The starting design was a 119-residue nanobody that sat against an antibiotic biosynthesis monooxygenase from Thermaerobacter mainly through its CDR3 loop, with CDR1 alongside. All structures here were predicted, and every statement about binding was computed from their interfaces rather than measured.

Target: MLVVINRIWPEPGSERRLEEAFARAPAMKDVPGCLGFEFWRRQPAAPAGHPRQADPTAAAPDVGPTGEPRRAEYLVVTRWASREAFEAWRRSPHFQHAHRDPSASAGARSELVMYEVLRQA

Starting design: QGQLVESGGGLVQPGGSLRLSCADAGSLFSFSTMAWYRQAPGKERELVARITSDGTTNYADFVKGRFTISRDNAKSTLYLQMNSLKPEDTAMYYCARFNGIAGVTLSYWGQGTRVTVSA

The predicted pose of the binder on its target:
Amino acid sequence: MLVVINRIWPEPGSERRLEEAFARAPAMKDVPGCLGFEFWRRQPAAPAGHPRQADPTAAAPDVGPTGEPRRAEYLVVTRWASREAFEAWRRSPHFQHAHRDPSASAGARSELVMYEVLRQA
Amino acid sequence: QGQLVESGGGLVQPGGSLRLSCADAGSLFSFSTMAWYRQAPGKERELVARITSDGTTNYADFVKGRFTISRDNAKSTLYLQMNSLKPEDTAMYYCARFNGIAGVTLSYWGQGTRVTVSA
């Protein structure tokens, strides 16, 4: 089983628009070999220190690895019976024509990462 | 900085040639539709050429065989060979990456490279 994760960082101020776009997107349940689809919004880590000592109103810096302010982050997690099923879908006419109106695109940086599932409980 | 870096712009005489490059440092290049857009002063941004992940190309009518879009997936680099340049080709040229995720199209844009065609 393959898990494909798209990591998405929308342009600042576009977070709601991105969430609305995915809420309106067609379901993937009828795609051959697709076993699941989830859309996740990253939650901030708990403030540093002990929870009782952390003031919920005092924002801890939410920063990336180099100390820059962390952009909002979303995951699209898709589960596939095989890598071949994912690649067949990506080459399909449906996928290739899914971008029929680029003017409706959402501005966002994104990355794609793939994982093999070694264990499932 | 962004994952898309354009280069190869410059000043050229009418009838000249330029080759634009766009390096994509991210992992998405081979999964994405890539495009060149341009924007002249006072005009809206317009498509120049598009190439899908499987190599299918589309050109704006004004190109008329003068430009060739290509991609090298091994180097994660997009190219635009521009021949027979005209003064009306003067613009900022932008590299764009489009990738679809579950029916939603995401776009990412480079900062652009300037092309000036003048005598």

Numbering runs sequentially along each chain, not by an antibody scheme, and all substitutions are on the binder. In CDR3, I101, A102, V104 and L106 met a largely hydrophobic target surface including I8, F22, M28, F37 and V76. Binder T105 and S107 paired backbone to backbone with the target strand at A106 and A108. In CDR1, L28 lay along target S110 to L112, and F31 rested on target R90.

The first mutant, G100P with A102I, was predicted to bind better than the start. Binder G100 had made a backbone hydrogen bond to target H99, whereas proline rested against target F95 and H99. Binder I102 kept alanine's contacts with target M28 and F37 and also reached V76. Fuller nonpolar packing probably helped, though neither substitution was tested alone. Both were carried forward.

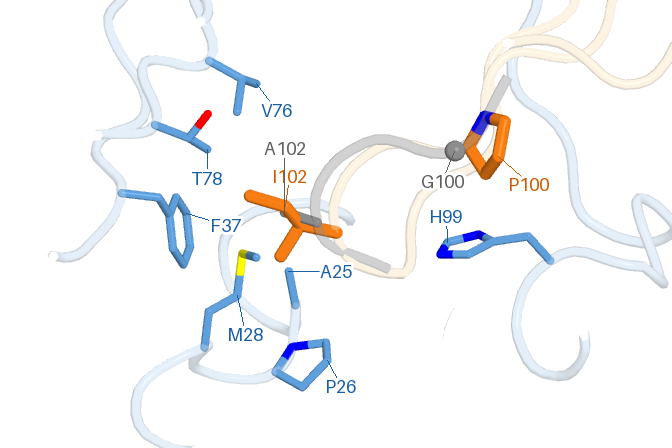
G100P and A102I, with old side chains in gray, new ones in orange, and target residues including M28, F37, V76 and H99 in blue. Dashes in these pictures mark polar contacts in a single prediction; some don't hold up in repeat predictions, and the text doesn't count them.

Predicted affinity after V104M with Y108W fell far below that of the best design so far. Binder V104 had touched target A21 and F22, and binder Y108 had lain against target R109. The mutant could not be placed reliably, so crowding by the larger side chains remained only a guess.

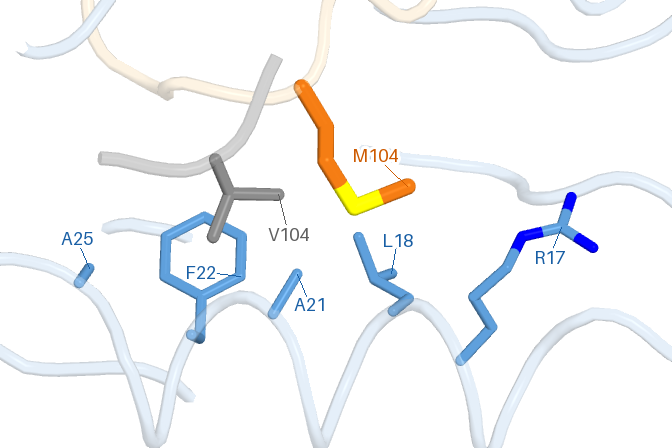
V104M beside target L18, A21, F22 and A25.

Next came I102A with T105L, which greatly worsened modelled binding. Alanine still touched target M28 and F37 but fell short of V76, while leucine preserved threonine's contacts with target S105 and A106. Binder F31 also lost its backbone hydrogen bond to target R90. An underfilled hydrophobic site was a plausible cause, although T105L could have contributed.

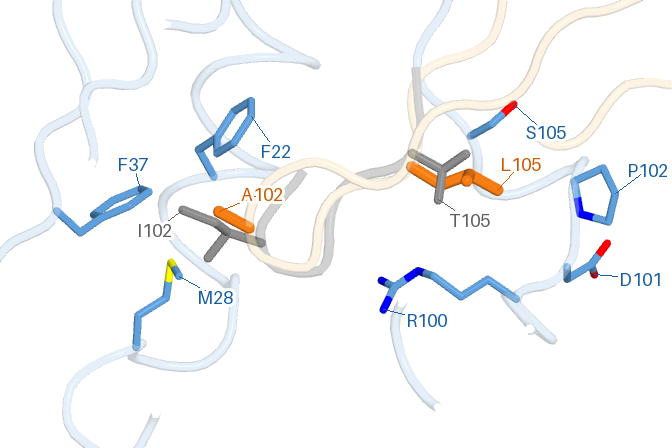
I102A and T105L with target F22, M28, F37, P102 and S105.

With G103L and V104A on the binder, computed affinity dropped sharply. Binder G103 had only grazed target P26 and H99, and no dependable placement emerged for the mutant. The loop may need glycine's flexibility, or alanine may be too short to cover target A21 and F22.

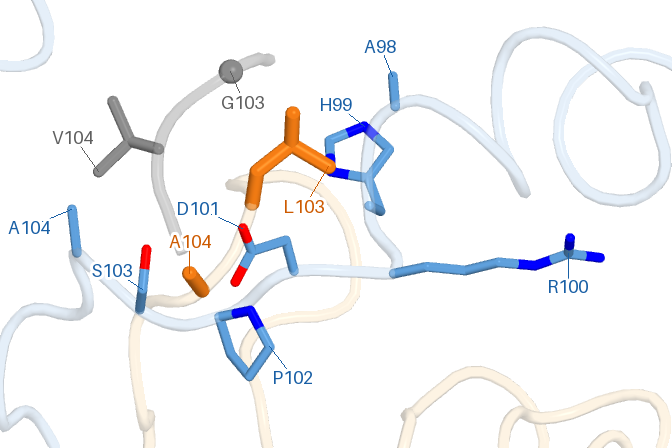
G103L and V104A, laid onto the earlier design's pose, near target A98 to A104.

Against the best design so far, L28N with N99G was predicted to bind far worse. Binder L28 had covered target S110 to L112, while binder N99 by then only brushed target N6, R90 and S110. The new arrangement was uncertain, but losing a nonpolar contact or loosening CDR3 could each have been costly.

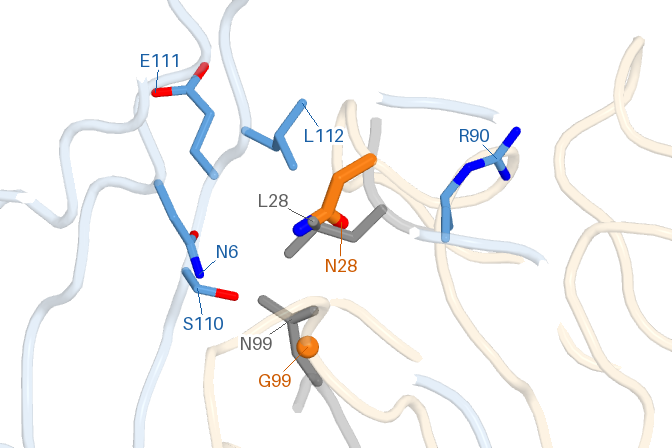
L28N and N99G with target N6, R90 and S110 to L112.

Predicted affinity after L28I improved. Isoleucine covered the same target residues as leucine, S110 to L112, and the gains appeared in CDR3. Binder N99 regained a hydrogen bond to target S110, the binder I101 backbone bonded to target H99, and binder I102 reached target F22. The β-branched side chain may have seated the whole nanobody a little differently. L28I was kept.

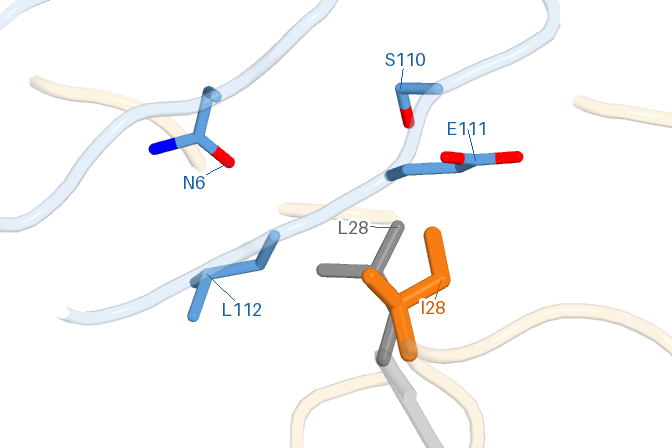
L28I beside target N6, S110, E111 and L112.

The pair I101L and Y108I greatly weakened expected binding. Binder I101 had nestled among target N6, I8, F22 and V76, and the binder Y108 ring had offered a flat face suited to target R109. Either fit could have suffered, but the model was too uncertain to show which.

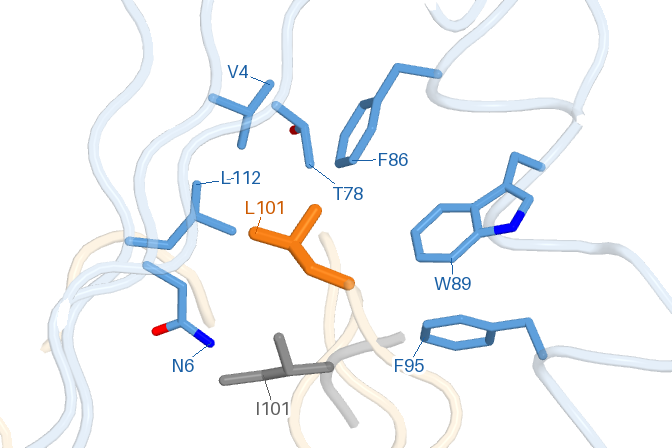
I101L among target V4, N6, T78, F86, W89, F95 and L112.

The mutant carrying F31V and R97T had much lower computed affinity than the best design so far. Binder F31 had spanned target R90, L112 and M114, with a backbone hydrogen bond to R90; valine kept only L112. Binder T97 lacked even arginine's light touch on target S110, and binder I102 slipped off target F22. Losing the aromatic ring's reach was a likely cost, though R97 may also have supported CDR3.

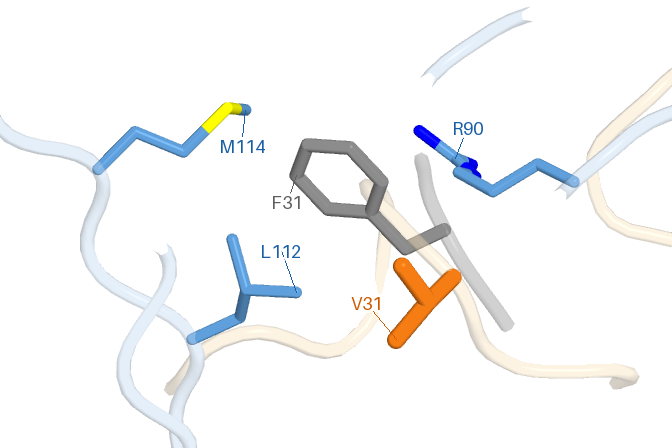
F31V with target R90, L112 and M114.

Compared with the best design so far, R50V was predicted to bind far worse. This CDR2 arginine had scarcely met target P102, and the mutant had no trustworthy placement. The contacts did not explain the loss.

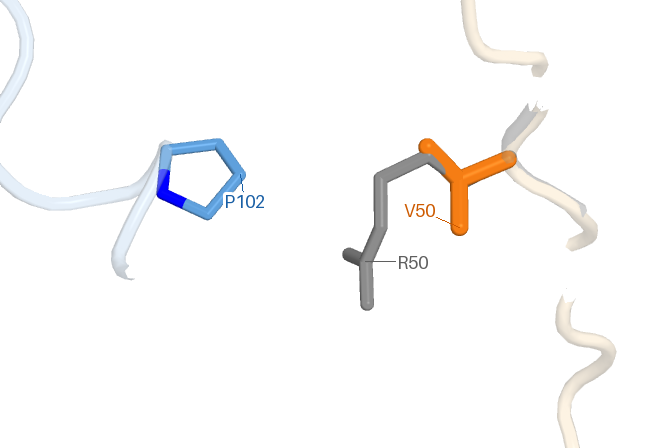
R50V, laid onto the earlier design's pose, near target P102.

Modelled affinity after V104L was greatly reduced. Leucine retained target A21 and F22 and added L18 and A106. However, binder I102 lost target F22 and V76, and binder G103 lost its backbone hydrogen bond to target H99. The longer side chain seemed to gain its contacts at the expense of its neighbours.

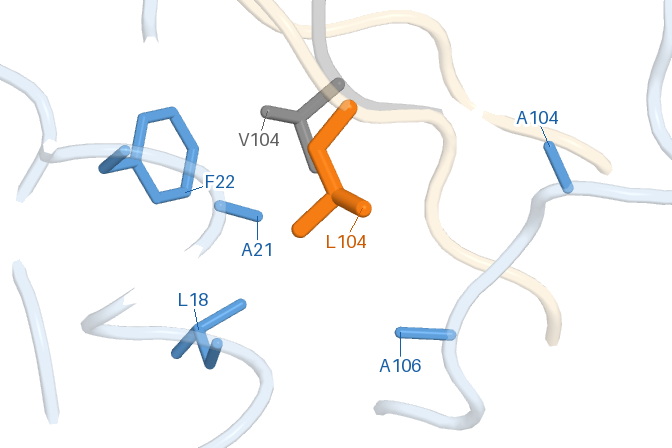
V104L among target L18, A21, F22 and A106.

Then came T105P, which severely worsened predicted binding. Threonine had touched target S105 and paired with the backbone of target A106. No reliable complex emerged, but proline restricts the backbone and lacks an amide hydrogen, so it plausibly disrupted that pairing.

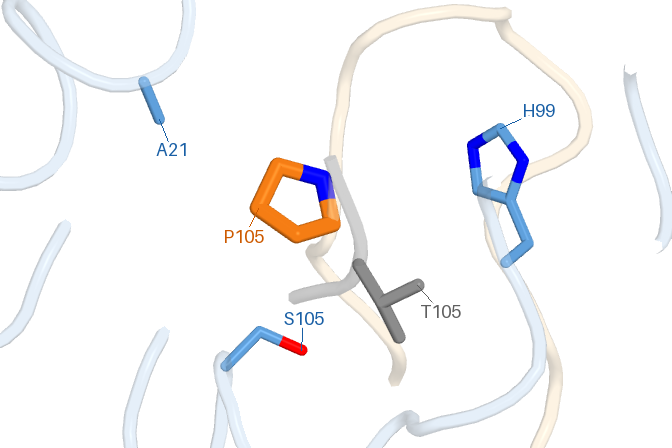
T105P near target A21, H99 and S105.

With I101L and I102V, computed affinity fell far below the best design so far. Both positions lost target V76. Binder L101 also lacked the backbone bond to target H99, and binder V102 gave up target F22, A25 and W89, keeping M28 and F37. The nanobody shifted, suggesting that this site was sensitive to shape and size as well as hydrophobicity.

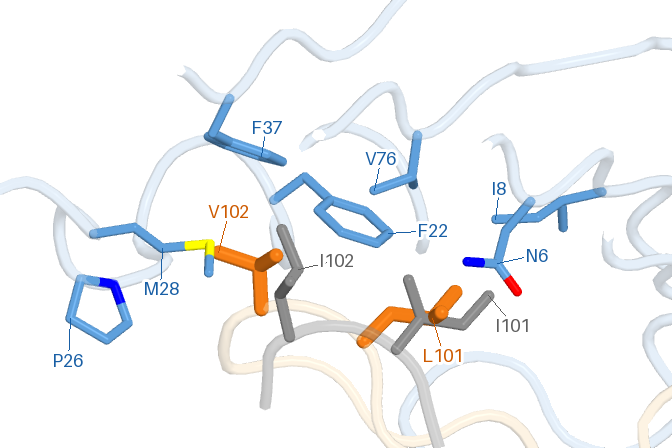
I101L and I102V with target N6, I8, F22, M28, F37 and V76.

Set against the best design so far, N99S with P100S was predicted to bind about equally well. The hydrogen bond from binder N99 to target S110 and the packing of binder P100 against target F95 and H99 dwindled to glancing contacts with S110 and F95. Meanwhile, binder Y37 reached target P102. Either the lost contacts mattered little or the new one compensated. Neither substitution was kept.

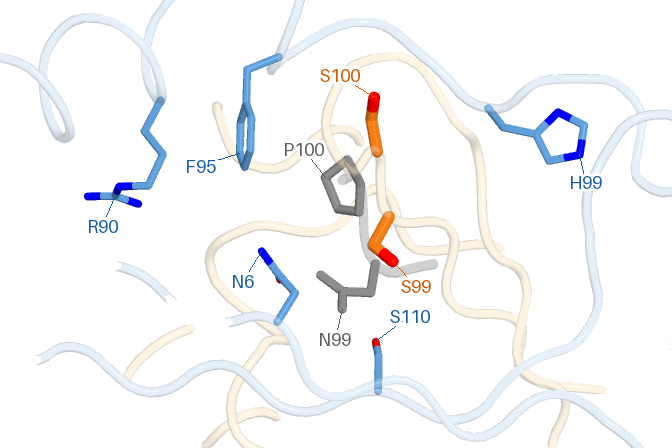
N99S and P100S near target N6, R90, F95, H99 and S110.

Expected affinity after S27T with T105W improved. Tryptophan preserved the contacts with target S105 and A106, spread onto target H99 and P102, and hydrogen bonded to the H99 backbone. Binder T27 kept serine's bond to the target L112 backbone and added hydrogen bonds to target E111, as did binder Q3. Binder I102 lost target F22 and A25 but gained a backbone bond to target H99. A broad ring with a hydrogen bond donor seemed to suit this part of the target, although its effect could not be separated from that of S27T. Both were carried forward.

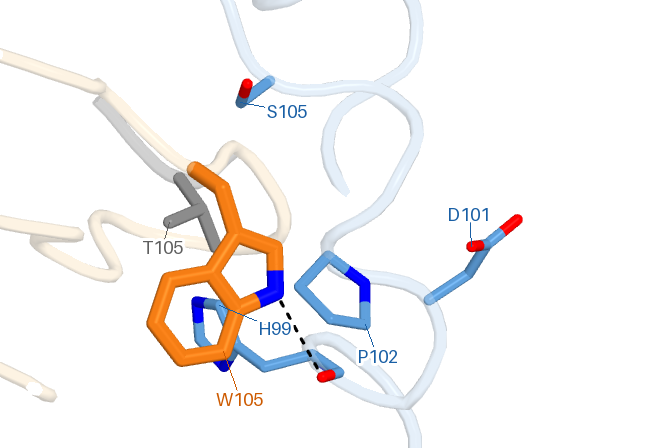
T105W with target H99, D101, P102 and S105.

The combination of W105F and L106V made modelled binding much worse. Phenylalanine lacks the ring NH that tryptophan could offer target H99, and valine has less reach than leucine toward target I8 and A108. Both explanations stayed tentative because the mutant's position was unresolved.

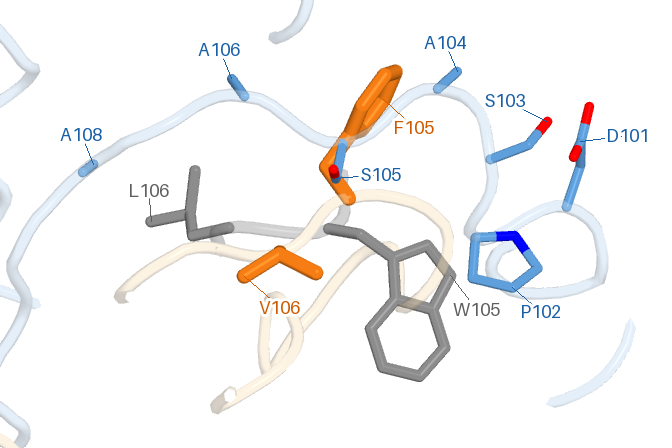
W105F and L106V, laid onto the earlier design's pose, near target P102, S105, A106 and A108.

With F98L and W105S, predicted affinity decreased steeply from the best design so far. Binder F98 had only skimmed target S105, whereas binder W105 had covered target H99, P102 and S105. Serine probably could not replace that surface, but no credible complex emerged, and F98L may have shared the blame.

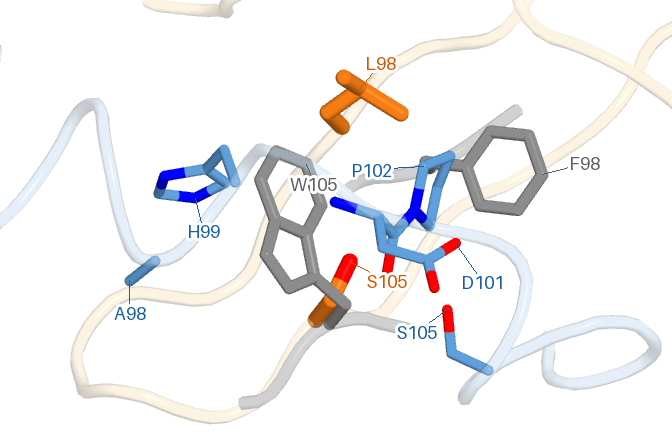
F98L and W105S near target H99, D101, P102 and S105.

Relative to the best design so far, L106F was predicted to bind far worse. Leucine had fitted against target I8 and A108, between the binder residues that paired with the target strand. The mutant could not be positioned with confidence; a rigid, wider ring may not have fitted there.

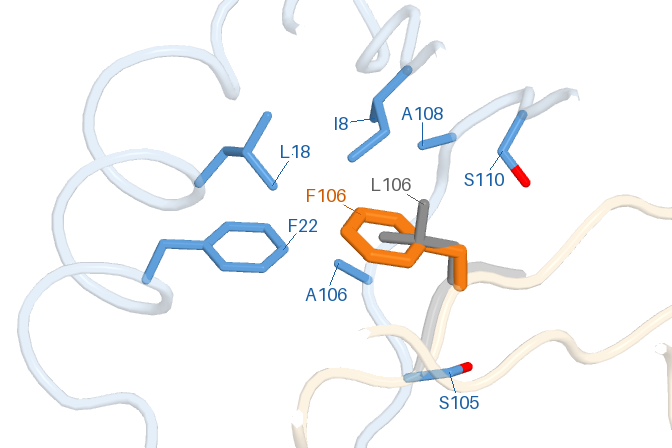
L106F among target I8, L18, F22, A106 and A108.

The best design overall carried S27T, L28I, G100P, A102I and T105W. It was predicted to bind far better than the start, with a confidently modelled interface.

Final design: QGQLVESGGGLVQPGGSLRLSCADAGTIFSFSTMAWYRQAPGKERELVARITSDGTTNYADFVKGRFTISRDNAKSTLYLQMNSLKPEDTAMYYCARFNPIIGVWLSYWGQGTRVTVSA

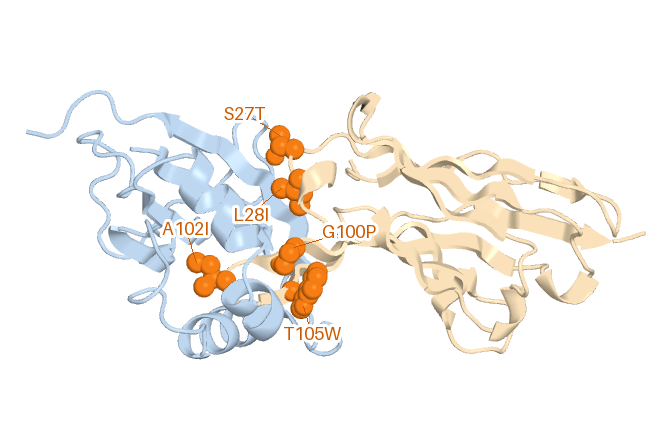
The whole final complex, with the target in pale blue, the binder in pale orange, and side chains that differ from the start as orange spheres.

For this target, the predictions favored a closely fitted hydrophobic CDR3. That meant binder isoleucines at 101 and 102 against target I8, F22, M28, F37 and V76, valine at 104 against target A21 and F22, and leucine at 106 against target I8 and A108. Binder 105 and 107 supplied backbone pairing with the target strand, and tryptophan at 105 also covered target H99 and P102. In CDR1, the favored design had a small hydrogen-bonding residue at 27, isoleucine at 28 and an aromatic ring at 31. Binder 99 and 100 tolerated a joint change to serine.

On the binder, the predictions argued against enlarging 104 or 106, placing proline at 105, or exchanging R50 for valine despite its slight contact. On the weaker evidence of paired substitutions, they also disfavored shrinking F31, I102 or W105, making 28 polar, or replacing I101, G103 or Y108.